# Fitting a nanobody to a clostridial PilZ domain protein

The target was a PilZ domain-containing protein from Clostridia, and the sequence used may represent just one of its domains.

Target sequence: MFFNSKKTKAKKENEARLKRINNFEVRYVTTRDPNQYGESIIGKGCVINILNNQFIIQSDSNVIFTHSIESLQCSELMSQNGIILSYTDDKTGEYVEVIAYYKYHRK

The binder was a 116-residue nanobody with this starting sequence: QLQLVESGGGLVQAGGSLRLSCTASGSANGMGWFRQGPGKEREFVAYIRIIVDSTYYADSVKGRFTISRDNAKNTLYLQMNSLKSEDTAVYYCAARSFALGGTYVWGKGTRVTVSS

Residues are numbered sequentially along each chain, not by an antibody scheme. The site on the target spanned a largely hydrophobic strand surface, including Ile42, Val63, Phe65, Val96 and Val98, and two polar patches. One surrounded Asp33 and Gln36, and the other ran from Asp89 through Lys91 to Glu94.

Each step applied one or more swaps to the running best, initially the starting nanobody. All structures and effects came from comparing computer predictions, and none was measured.

## The Asp33 loop and the strand surface

In step 1, introducing V52R/F98Q was predicted to weaken binding. Binder Phe98 had rested against target Thr31, Ile42, Phe65, Val96 and Val98 and paired its backbone with target Thr66, whereas Gln98 made no lasting contact. Binder Arg52 hydrogen-bonded to target Gln36 and Ser40 but gave up valine's packing against Arg32 and Asp33. Losing the ring from a hydrophobic surface was a plausible cost, although the two swaps were not separated.

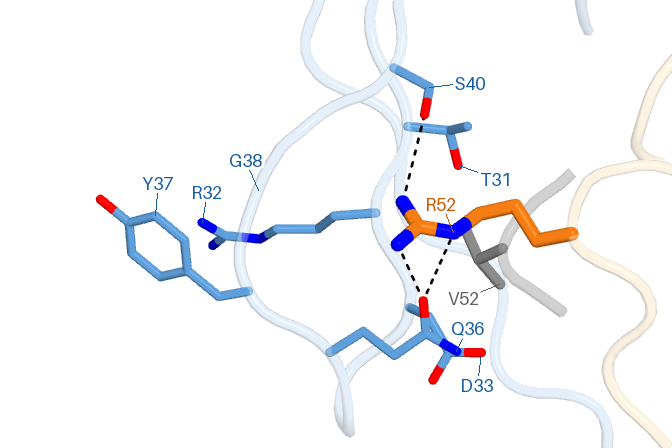
V52R near target Arg32, Asp33, Gln36 and Ser40, with the old side chain in gray, the new one in orange and target residues in blue. Each close-up shows one of several predicted models, with close polar atoms joined by dashes; the text follows the consensus of the predictions, so the two can differ.

Step 2 looked at V52F/F98Y, and the predicted call was stronger binding. Binder Phe52 kept valine's contacts and extended its packing to target Thr31 and Gln36. Binder Tyr98 preserved most of the old ring's contacts, and binder Arg49 gained a salt bridge to target Asp33. The pair seemed to cover more of the loop while still holding the strands, and it became the running best.

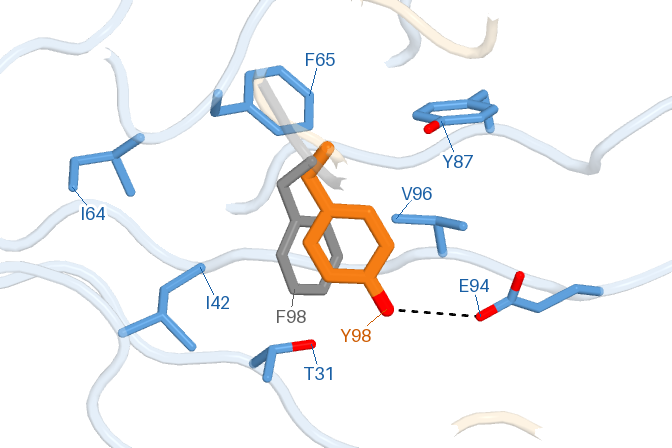
F98Y among target Ile42, Phe65 and Val96.

## The strand edge around Thr66

Predicted affinity after G101L, step 3, stood about level with that of the running best. The leucine lay against target Gln54, Thr66 and His67, but glycine's backbone hydrogen bond to Thr66 disappeared, as did binder Tyr98's contact with target Phe65. Gains and losses may have cancelled, and the glycine stayed.

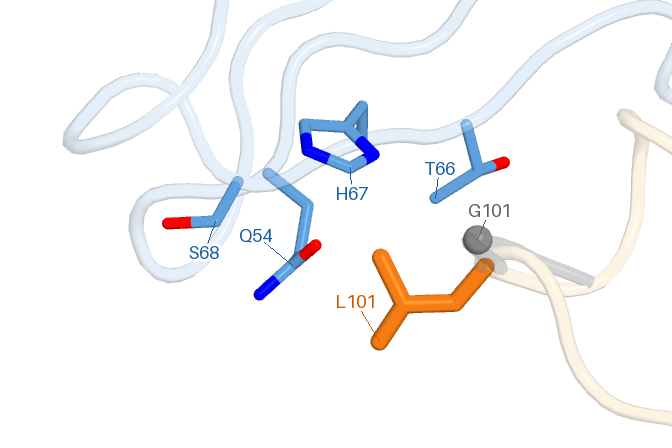
G101L beside target Gln54, Thr66 and His67.

In step 4, the A99Y variant was predicted to bind far less favorably than the running best. Binder Ala99 had sat against target Val63, and with tyrosine there the nanobody could not be placed reliably. Crowding beside binder Tyr98 was a possible cause, but there were no trustworthy contacts to confirm it.

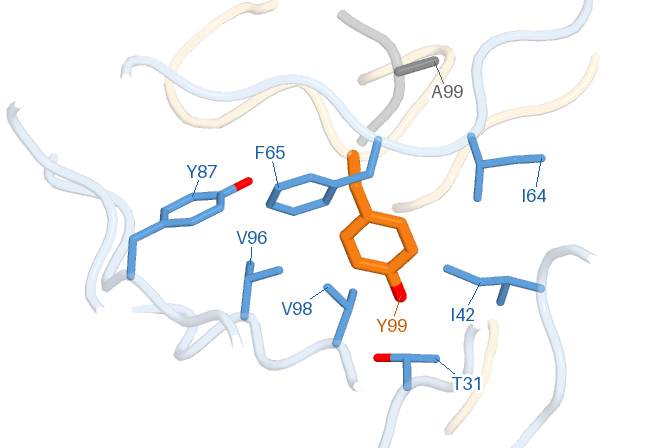
A99Y laid onto the earlier design's pose, near target Ile42, Ile64 and Phe65.

## The acidic residues and their neighbors

Step 5, R96Y, was computed to reduce affinity. Binder Arg96 had formed salt bridges with target Asp89 and Glu94, and tyrosine replaced them with a hydrogen bond to target Tyr87. A neutral ring was probably a poor substitute for a positive charge between two carboxylates.

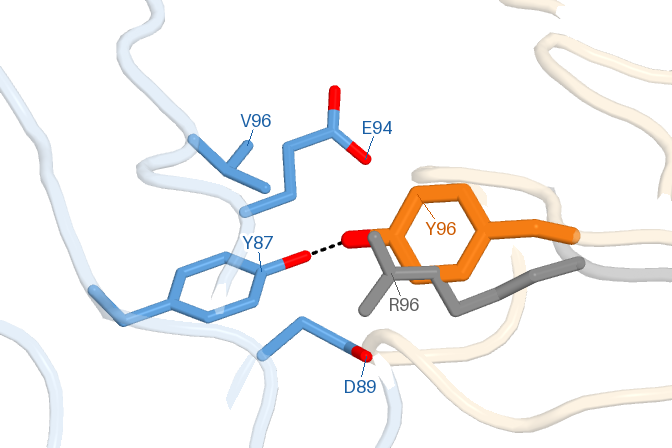
R96Y beside target Tyr87, Asp89 and Glu94.

With Y47N/Y56T/G101N introduced in step 6, binding was expected to weaken. Both binder tyrosines had leaned on target Glu94. Binder Asn47 kept a hydrogen bond to it without the packing, and Thr56 had no stable partner. Binder Asn101 added contacts with target Gln54, His67 and Ser68, apparently too little to offset the missing rings.

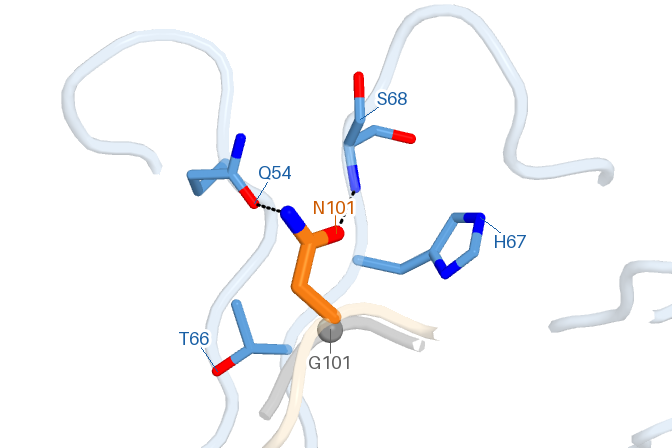
G101N alongside target Gln54, Thr66, His67 and Ser68.

Step 7 tried R49L/S54N/Y98F, for which the prediction was reduced binding. Binder Arg49 had bridged target Asp33 and Glu94 while hydrogen-bonding to Thr31 and the backbones of Arg32 and Tyr95. Leucine retained only the packing against Glu94. Binder Asn54 and Phe98 largely reproduced their predecessors' contacts, so the lost arginine network was the likeliest explanation.

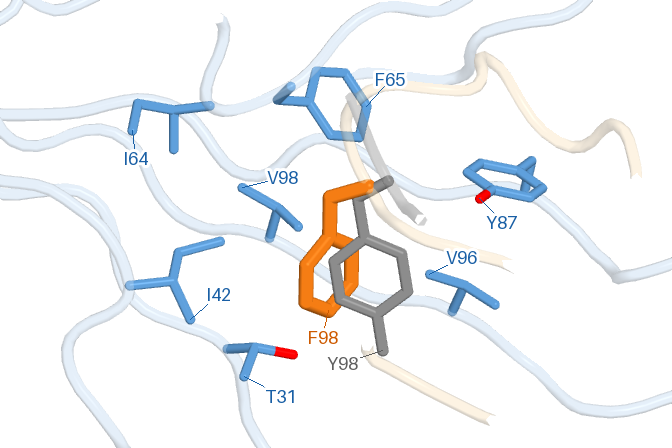
Y98F among target Thr31, Ile42, Phe65, Val96 and Val98.

## The strand at Val63

Modelled affinity after Y98R/A99Y, step 8, fell below that of the running best. Binder Arg98 left the hydrophobic surface and only grazed target Asn62 and Val63. Binder Tyr99 now met target Val63, Ile64 and Thr66, while binder Leu100 paired its backbone with target Ile64. The binder's loop seemed able to rearrange around a ring at 99 once the ring at 98 was gone, but with no net benefit.

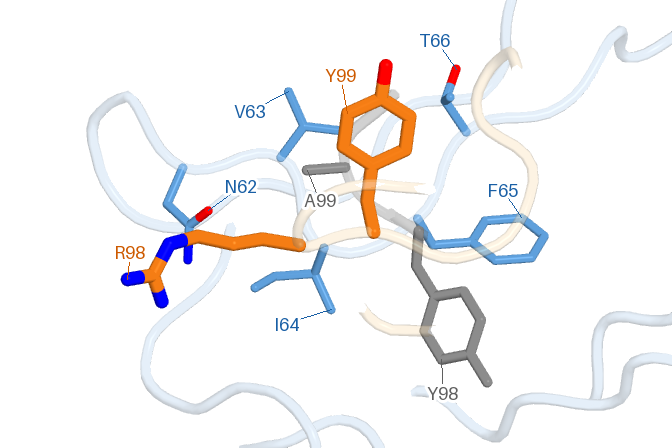
Y98R/A99Y near target Asn62 through Thr66, with the old binder laid onto the new pose.

## From Tyr87 to Glu94

In step 9, the R49I/G102A variant was computed to bind less favorably than the running best. Like leucine before it, binder Ile49 touched target Glu94 but could supply none of arginine's salt bridges or side-chain hydrogen bonds. Binder Ala102 gained packing against target Tyr87, which presumably could not repay that loss.

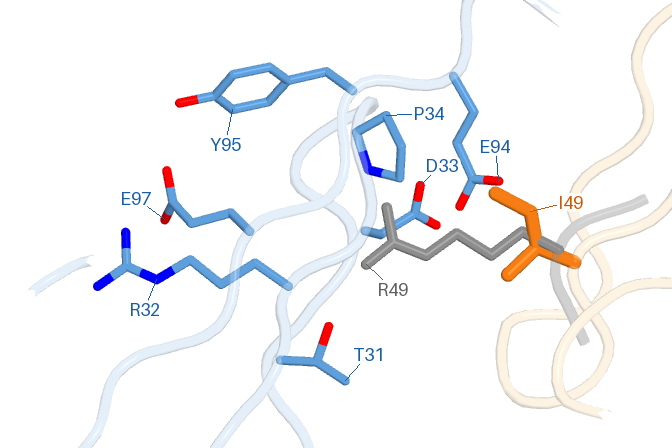
R49I near target Thr31, Arg32, Asp33, Glu94 and Tyr95.

Step 10, Y104L, was classed by the prediction as affinity-reducing. Binder Tyr104 had contacted target Asp89 and Lys91, with a hydrogen bond to the aspartate. Leucine, shorter and lacking a hydroxyl, reached only Lys91, suggesting that the hold on Asp89 mattered in this design.

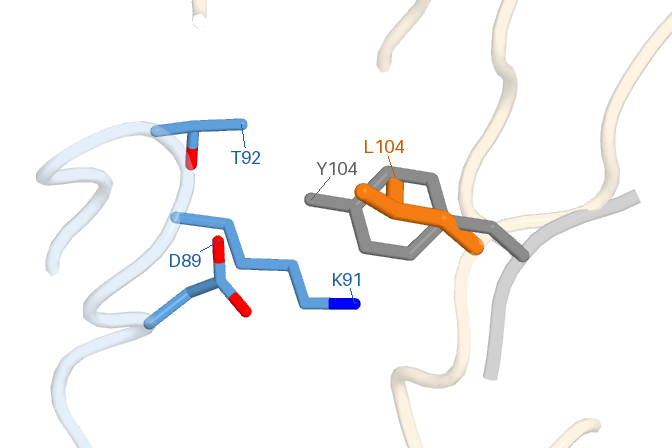
Y104L beside target Asp89, Lys91 and Thr92.

## Around Thr31, Ile42 and Phe65

Putting A99F into the binder in step 11 was predicted to weaken binding sharply. Alanine's fit against target Val63 gave way to a complex with no dependable arrangement. Because phenylalanine fared like tyrosine in step 4, ring bulk was a more likely problem than the hydroxyl.

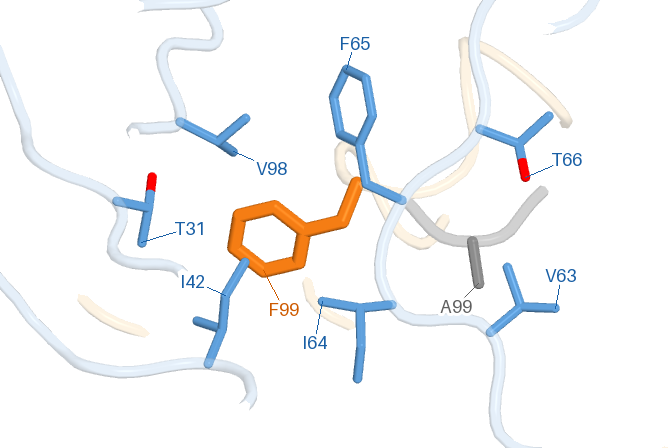
A99F laid onto the earlier design's pose, near target Val63, Ile64 and Phe65.

Step 12 examined I50L/F52V/Y98F, and the computed verdict was weaker binding. Binder position 50 made no persistent target contact with either side chain, and Phe98 still covered the strands. Binder Val52, however, lost packing against target Thr31, Arg32 and Gln36. That pointed to the value of a larger residue at 52, without isolating it.

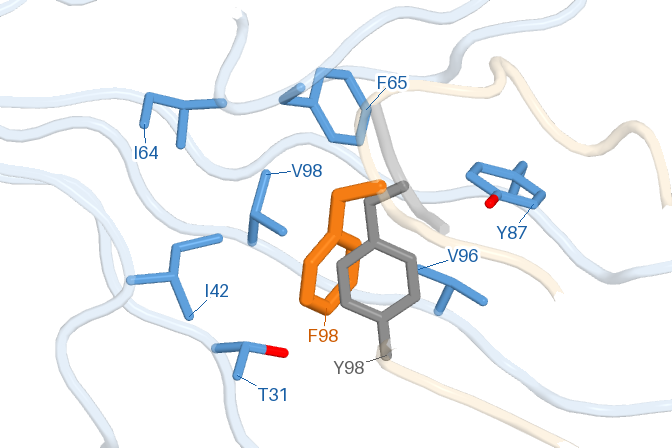
Y98F facing target Ile42, Phe65, Val96 and Val98.

After I51Y/S54R/Y98T in step 13, expected affinity stood below that of the running best. Binder Tyr51 met target Thr31 and Ile42 in place of Ser40, and binder Arg54 formed a salt bridge with target Asp33. Binder Thr98, though, merely brushed target Val63. Once again, new contacts elsewhere did not appear to replace the ring at 98.

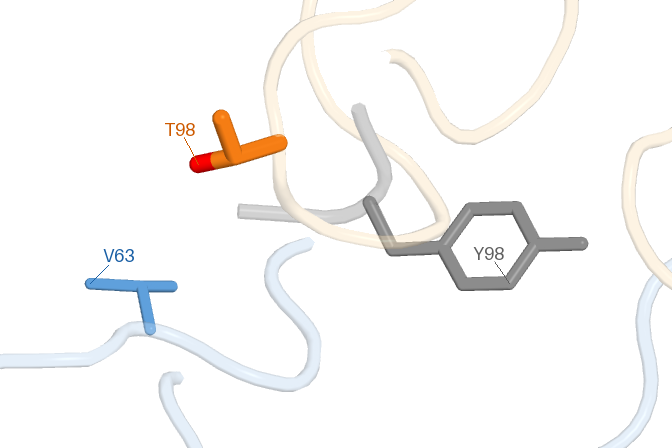
Y98T near target Val63, with the old binder laid onto the new pose.

## The nanobody's binding loops

In step 14, the G102P variant was predicted to bind more favorably than the running best and was carried forward. Binder Gly102 had only skimmed target Tyr87 and Asp89, and proline made similarly faint contact with His67 and Lys91. Binder Ala99 gained packing against target Ile64, while binder Arg96 lost its salt bridge to target Glu94. These contacts did not explain the gain, though proline may have stiffened the loop in a useful shape.

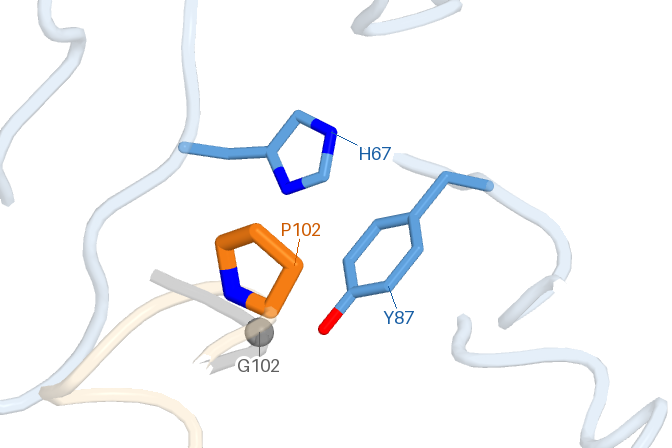
G102P near target His67 and Tyr87.

Step 15, S97N, was predicted to be roughly affinity-neutral. Neither serine nor asparagine at binder position 97 engaged the target consistently, which fitted the lack of effect. The running best was unchanged.

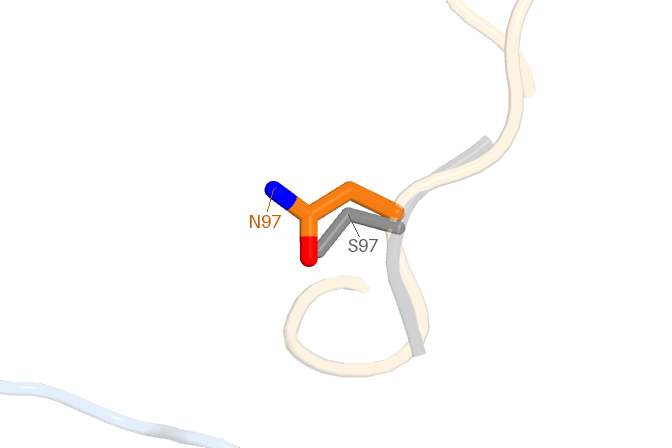
S97N, with no target residue close enough to be drawn.

Introducing F52S/Y56H in step 16 was expected to weaken binding. Binder Ser52 touched and hydrogen-bonded to target Asp33 but surrendered phenylalanine's contacts with Thr31, Arg32 and Gln36. Binder His56 lost tyrosine's packing against target Gly93 and Glu94. Either loss of coverage could have contributed.

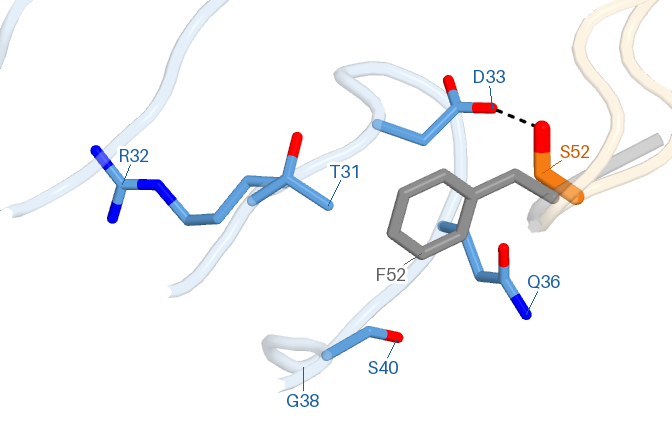
F52S beside target Thr31, Arg32, Asp33 and Gln36.

Step 17 looked at R96K/S97N/Y104L, and the prediction was enhanced binding, so all three swaps were kept. Binder Lys96 packed against target Asp89 and formed salt bridges with both Asp89 and Glu94, where arginine had by then been bridging only Asp89. Binder Asn97 still had no regular partner, and Leu104 touched only target Lys91. S97N alone had been neutral and Y104L unfavorable in an earlier design, so lysine was a plausible source of the gain, but it was never tested alone.

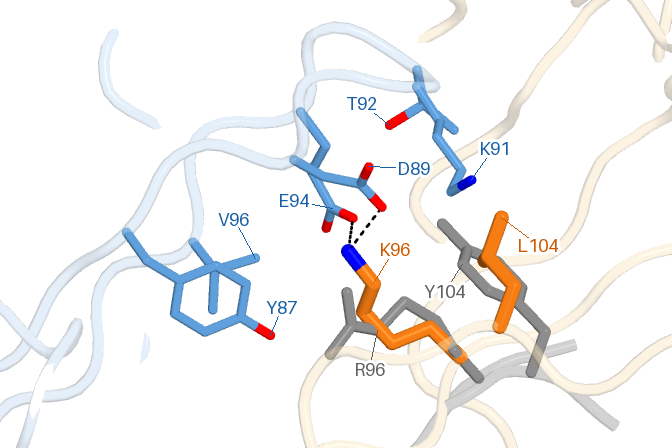
R96K and Y104L near target Asp89, Lys91 and Glu94.

## What this target wants from a binder

The design from step 17 was the best overall. It carried V52F/R96K/S97N/F98Y/G102P/Y104L, had a confidently modelled interface, and was predicted to bind far better than the starting nanobody.

Final sequence: QLQLVESGGGLVQAGGSLRLSCTASGSANGMGWFRQGPGKEREFVAYIRIIFDSTYYADSVKGRFTISRDNAKNTLYLQMNSLKSEDTAVYYCAAKNYALGPTLVWGKGTRVTVSS

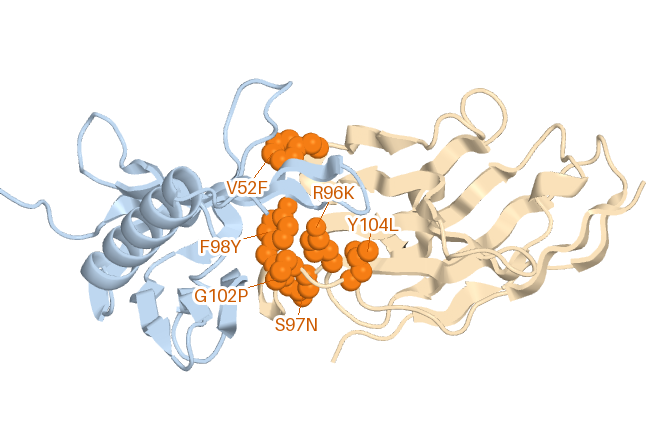
The whole final complex, with the target in pale blue, the binder in pale orange and side chains that differ from the start as orange spheres.

The predictions favored an aromatic ring at binder position 98, lying across target Phe65, Val96 and Val98 with its backbone paired to Thr66. Both tyrosine and phenylalanine filled that role. They also favored a small alanine at binder position 99, against target Val63 and Ile64, and proline at binder position 102.

At the polar patches, the predictions favored positive charge: binder Arg49 between target Asp33 and Glu94, and a basic residue at binder position 96 facing target Asp89 and Glu94. Aromatic packing accompanied those charges, with binder Phe52 against the target's Asp33 loop and binder Tyr47 and Tyr56 against target Glu94.

The changes to avoid, on these predictions, were uncharged replacements at binder positions 49 and 96, smaller residues at 47, 52 and 56, and non-aromatic ones at 98, although much of that evidence came from combined swaps. The largest predicted penalties came from placing a bulky ring at 99 beside the one at 98.